# A minibinder on the sheet of a YybH family protein

The surface this binder covers is mostly β-sheet, a stretch of small and hydrophobic side chains bordered by acidic loops. It belongs to a YybH family protein from Alphaproteobacteria, and the binder is a helical miniprotein of 68 residues.

Target sequence: MRHGDATFNQGDAKTVASLYIDDAMLLPPTHDVIEGTAGIEQFFTGVIGSGATDHTLQPIRIVEDDDTVVAAARWTAKGKDQDGVATTFQGMATHVFEKQDDGSLKLGLHTFN

Starting binder: SSLELAKENAKEWFVGMRDYLIAGKEVSREAIKEIAKTLYKGILTDKEIDEMLEEAFKEVDEYYAKQQ

Predicted starting complex, target first:
């Protein structure tokens, strides 16, 4: 389940947002819930614009049921800290994918910290 | 970060799962439990994880009971 990191690393927030369903929920390590692909595109535009690169996603656990796939993964990305020093960031992510009518997967929920 | 920050981040995860289920999305509670135990092993005990899951699921159930 490595759909998002290649697209993110190409710097294309619009294509990243297209991996989500229309009413998807994104929960970054803030207090806000971002709903919908327009808000998700805006979020990733900001992250990419801040210089975040080299995103990796390493699945730890995947659970599939009839209509969904739920994955826990470790993520990393390169960027700069508040002092401008090159830093590798990392954390844990949860992805809930919804199976589409054509058999493809799109993100319904993405939370990370 | 402190243990309190880690526990606060965990609470947000359970709230997010609650809100996703309240939105009417189909994801199994067993899948949510398996992922929670993976994510929070070493931060929360299994008992704490089960309690937070049961609280979140109770809130989902109460929400849909009011819709009837």
């Amino acid at each position: 389940m490595r759909h998002g990191d290649a697209t993110f690393n190409q710097g294309d927030a619009k294509t990243v947002a297209s991996l989500y369903i229309d009413d998807a929920m994104l929960l970054p390590p803030t207090h806000d819930v971002i709903e919908g692909t327009a808000g998700i595109e805006q979020f990733f535009t900001g992250v990419i614009g801040s210089g975040a690169t080299d995103h990796t996603l390493q699945p730890i656990r995947i659970v599939e049921d009839d209509d969904t796939v739920v994955a826990a993964a470790r993520w990393t990305a390169k960027g700069k800290d508040q002092d401008g020093v090159a830093t590798t960031f990392q954390g844990m992510a949860t992805h809930v994918f919804e199976k589409q009518d054509d058999g493809s997967l799109k993100l319904g929920l993405h939370t990370f910290n | 970060s402190s243990l309190e920050l880690a526990k606060e981040n965990a609470k947000e995860w359970f709230v997010g799962m609650r809100d996703y289920l309240i939105a009417g999305k189909e994801v199994s509670r067993e899948a949510i439990k398996e992922i929670a135990k993976t994510l929070y092993k070493g931060i929360l005990t299994d008992k704490e994880i089960d309690e937070m899951l049961e609280e979140a699921f109770k809130e989902v159930d109460e929400y849909y009971a009011k819709q009837q």

The binder's first helix lays W13, M17 and Y20 across the target's T94, L109 and V96. A loop passes the target's D23, D65 and D67, and the second helix sets I35, T38 and L39 against the strands carrying target R61 and A72.

All structures here are computed, not measured, as is every verdict on whether an edit strengthens, weakens or maintains binding. Each variant is built on the running best, and edits always refer to binder positions.

## M17F + E26K

This variant outperforms the starting design in silico. In the first helix, M17 reaches only target L109, whereas phenylalanine also covers T94 and V96. In the loop, lysine lies against target D67 and replaces a glutamate that put like charges close together. Better packing and relieved repulsion are both plausible, and the credit cannot be divided. Both edits carry forward.

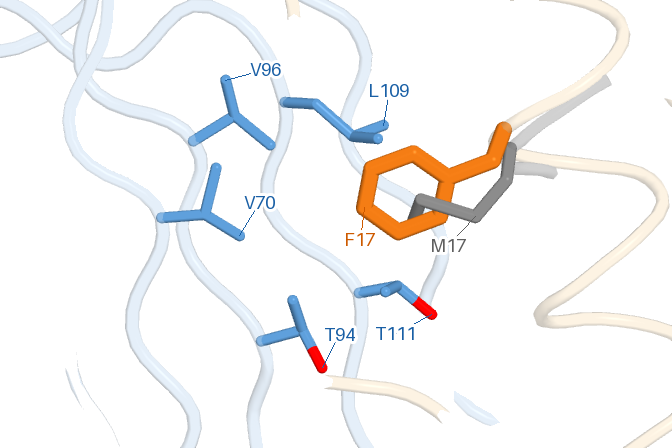
M17F near target T94, V96 and L109, with the old side chain in gray, the new in orange and target residues in blue. Only one of the repeated predictions is pictured each time, with dashes for its possible hydrogen bonds; the text goes by what most predictions agree on, which may be fewer bonds.

## F17Y + Y20R

The pair underperforms the running best in silico by a wide margin. Tyrosine 17 only grazes target L109. Arginine 20 forms salt bridges with target D23 and E98 but gives up Y20's contact with V96, and the binder's W13 loses its hydrogen bond to target T94. The new charge pairs apparently cannot make up for poorer coverage of the sheet.

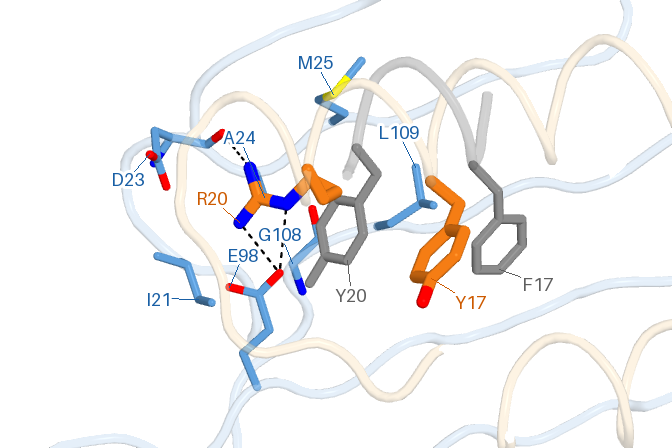
Y20R + F17Y, with target D23, M25, E98 and L109.

## F17Y

Alone, F17Y also underperforms heavily in silico. The ring keeps phenylalanine's contacts with target T94, V96 and L109 and even adds a hydrogen bond to T94, so lost contacts are no explanation. Burying a hydroxyl may cost more than that bond returns. Since this edit suffices for a large drop, the previous variant says little about Y20R.

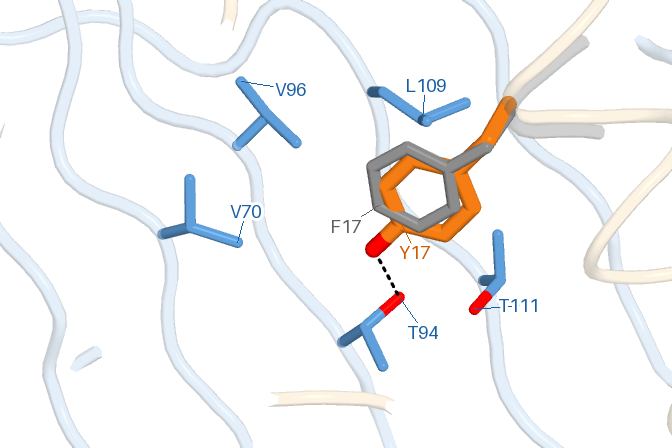
F17Y beside target T94, V96 and L109.

## F17I

With isoleucine at 17, the design underperforms in silico. The shorter, branched side chain leaves target T94 and V96 and hardly reaches L109, which suggests that it underfills the site in this background. F17 stays.

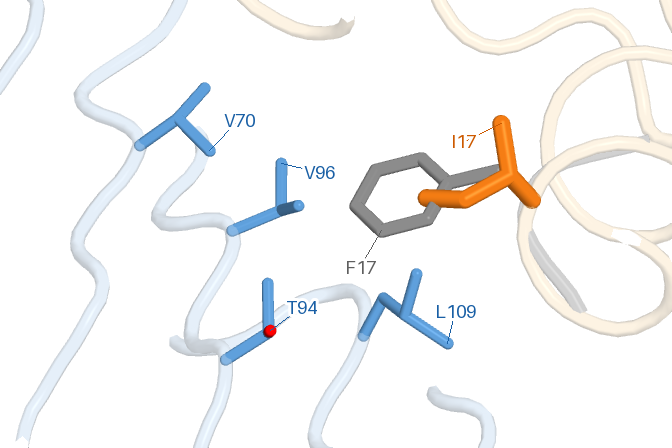
F17I with target V70, T94, V96 and L109.

## K25M

K25M underperforms the running best in silico. The loop lysine forms a salt bridge with target D23, which methionine trades for contact with target I21, and the binder's W13 no longer rests on T94. This acidic edge probably suits a charge better than a hydrophobe.

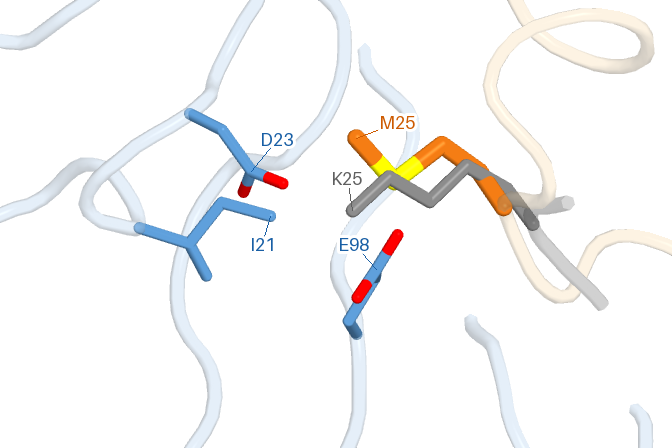
K25M near target I21, D23 and E98.

## E4P + K26G

In silico, this variant roughly matches the running best. Position 4, previously without a steady contact, brushes target N113 as proline, and neighboring binder residues pick up contacts with target Q90, M92 and N113. Glycine 26 gives up target D67. Either lysine matters little there or gains and losses cancel. Neither edit is kept.

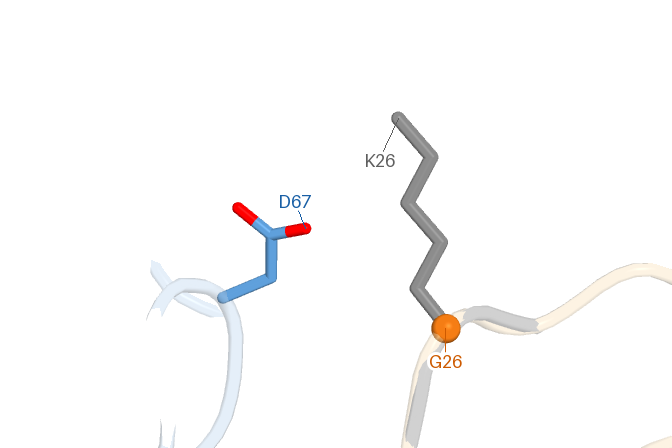
K26G beside target D67.

## A23K

Lysine at 23 outperforms alanine in silico. Alanine makes no lasting contact from this part of the first helix. Lysine extends along target M25, forms salt bridges with target D23 and E35, and hydrogen-bonds to the D23 backbone. The binder's K25 also gains a salt bridge with target E98. A long, positive side chain seems well matched to this acidic rim, and the variant becomes the running best.

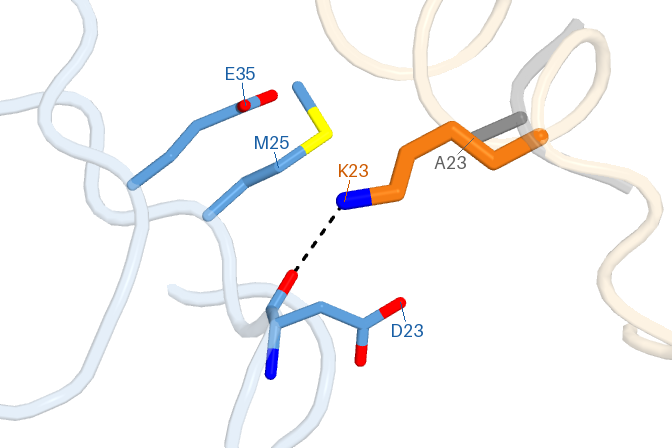
A23K with target D23, M25 and E35.

## Y20N + A31Y

Together these edits underperform severely in silico. The complex cannot be modelled with confidence, so there are no new contacts to read. Asparagine removes a ring that covers target M25, V96, G108 and L109, while tyrosine adds bulk where the second helix's A31 sits against target V63. Either could be responsible.

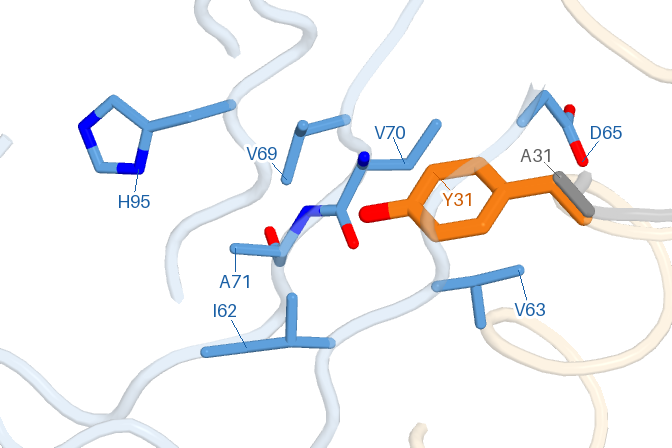
A31Y near target V63, D65 and V70, with the variant laid onto the earlier design's pose.

## Y20E

Y20E underperforms by a large margin in silico. The binder adopts a different pose, with the glutamate over at target R61 and I62. In the original pose it would replace both the ring's packing and its hydrogen bond to target E98 with a negative charge beside that acid, a likely reason for the move.

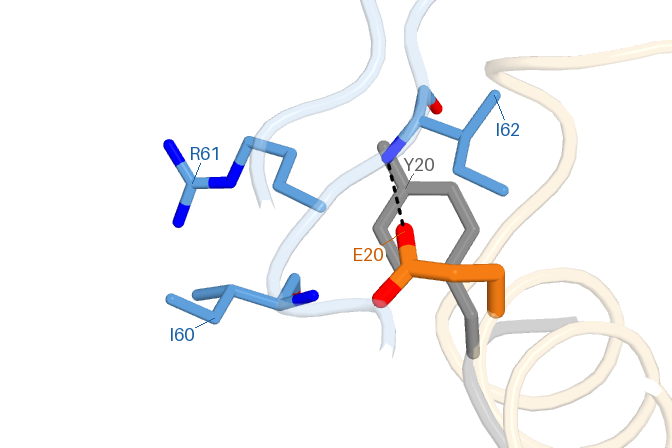
Y20E near target I60, R61 and I62, with the old binder laid onto the new pose.

## G16A

G16A performs about as well as the running best in silico. Glycine, in the first helix, skims target M25, L27 and L109, and the added methyl settles on L27. There seems to be room for it but little to gain, and the edit is not kept.

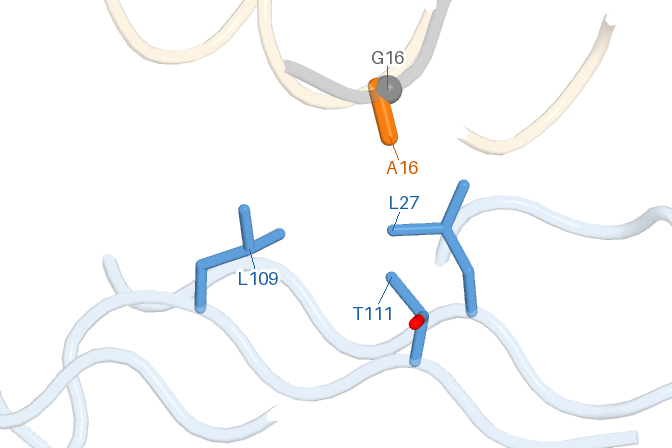
G16A facing target L27, L109 and T111.

## E12A + G16A

This combination outperforms the running best in silico. E12 hydrogen-bonds to target H31, whereas alanine lies against both H31 and L27, and the binder's N9 takes up a hydrogen bond to H31. The binder's W13 gains contact with target T111, while A16 touches the target only lightly. Because G16A alone is neutral, the gain probably comes from E12A or the pairing, perhaps by letting the helix seat more snugly. Both edits carry forward.

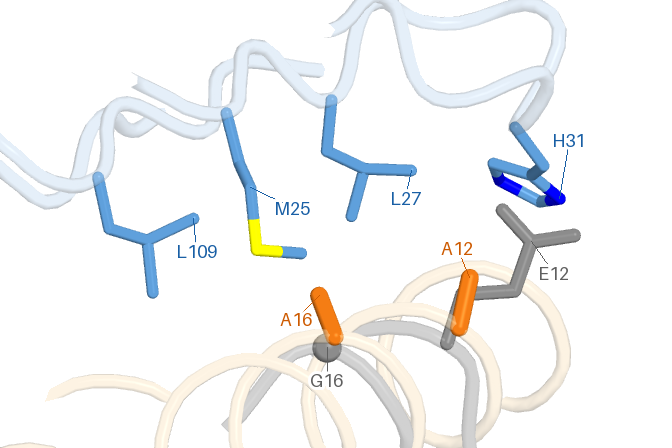
E12A + G16A, with target M25, L27, H31 and L109.

## E8G + F17I

The result in silico is essentially a tie with the running best. Position 8 grazes target H31 as either residue. Isoleucine 17 again loses target T94 and V96, while the binder's K25, V27 and T38 gain contacts. These gains, E8G or the changed background may offset the loss seen earlier with F17I, but the contacts do not settle which. Neither edit is kept.

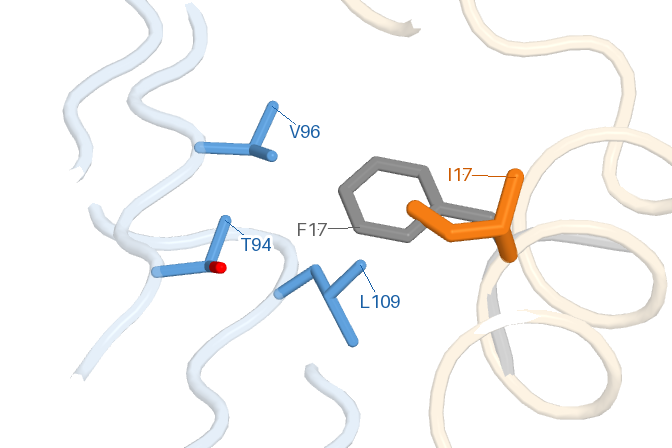
F17I beside target T94, V96 and L109.

## A12S + E34H

These edits underperform in silico. Serine 12 hydrogen-bonds to target H31 but loses alanine's contact with L27. In the second helix, histidine 34 forfeits the salt bridge to target R61 and most of the packing on R61 and V63. Either loss could account for the drop.

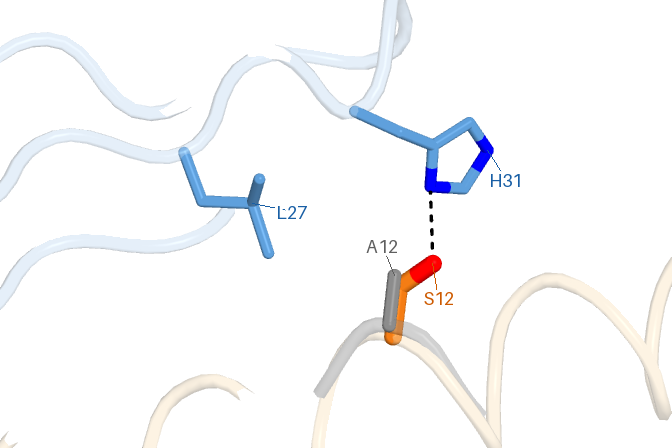
A12S near target L27 and H31.

## A16L + V27F

In silico, this variant greatly underperforms the running best. Leucine 16 makes broad contact with target M25, L27, V33, L109 and T111, but the binder's A12 loses L27 and its W13 loses T111. In the loop, phenylalanine leaves valine's place on target V96 for T68 and V70. The extra bulk, at either position or both, may prop the binder off the sheet.

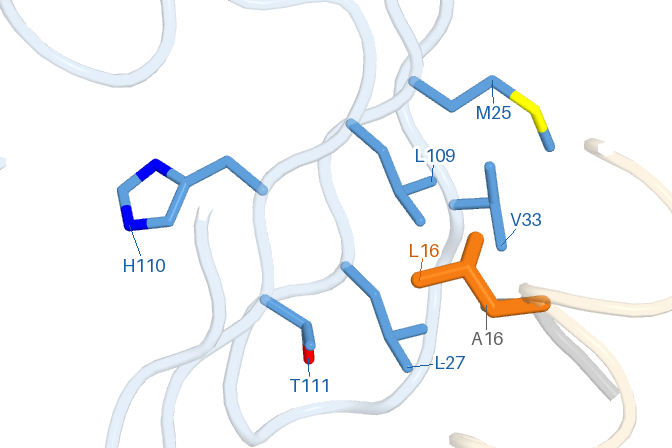
A16L among target M25, L27, V33, L109 and T111.

## I35L

Leucine at 35 holds level with isoleucine in silico. In the second helix, it keeps target V70, A71 and A72 and exchanges R61 and V63 for T94. The patch appears to accept either shape, and I35 stays.

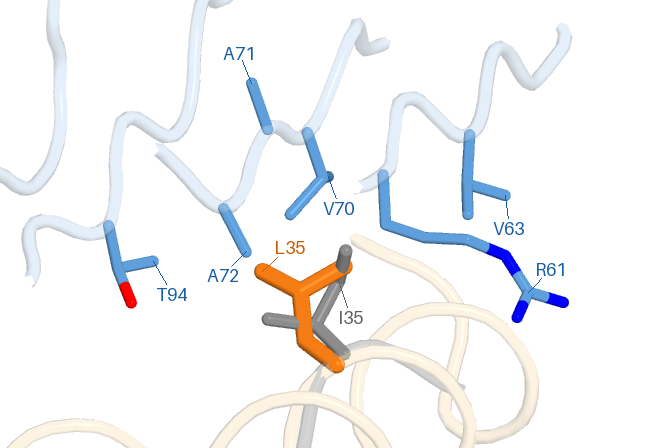
I35L over target R61, V63, V70, A72 and T94.

## K25Q + V27M

This pair of loop edits underperforms the running best in silico. Glutamine 25 loses the salt bridges to target D23 and E98, while methionine 27 keeps target V96 and adds V70. The binder's S28 now bonds to target D65 through its backbone instead of its side chain. Losing the charge would fit the K25M result, though V27M may contribute.

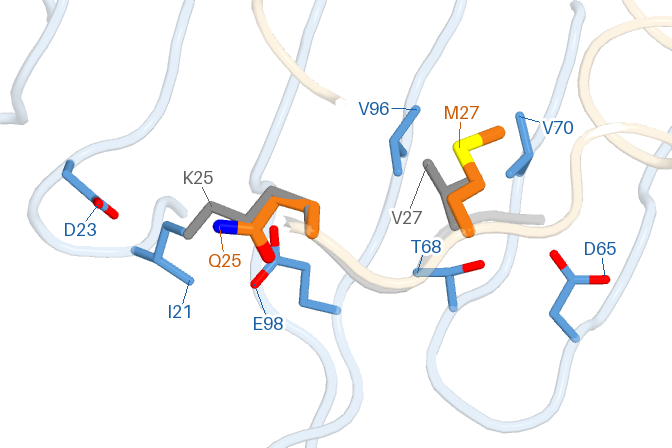
K25Q + V27M, with target D23, D65, V70, V96 and E98.

## The final design

The overall best carries E12A + G16A + F17 from M17F, together with A23K + E26K. It far outperforms the starting design in silico, and its interface is predicted with confidence.

Final binder: SSLELAKENAKAWFVAFRDYLIKGKKVSREAIKEIAKTLYKGILTDKEIDEMLEEAFKEVDEYYAKQQ

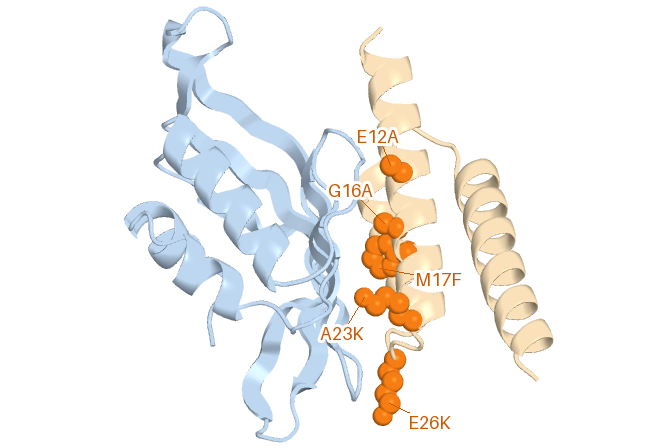
The final complex, with the target in pale blue, the binder in pale orange and side chains changed from the start as orange spheres.

## What this target wants

The predictions favor aromatic coverage of the sheet: the binder's W13 at target T94 and T111, F17 across T94, V96 and L109, and Y20 on the hydrophobic patch with its hydroxyl at E98. Position 17 does poorly with tyrosine, isoleucine there depends on context, and every variant that replaces Y20 falls sharply.

Near target L27 and H31, the models favor alanine at binder positions 12 and 16. The binder's V27 and A31 are also best left small, although larger residues at 16, 27 and 31 appear only in paired edits. Binder position 35 takes isoleucine or leucine, with T38 and L39 extending the packing.

At the rim, predicted binding benefits from lysines at binder positions 23 and 25, facing target D23, E35 and E98. The binder's E34 is worth keeping opposite target R61, while the case for K26 is weaker. The predictions argue against burying new polar groups, neutralizing K25, and adding bulk where the binder already lies close to the sheet.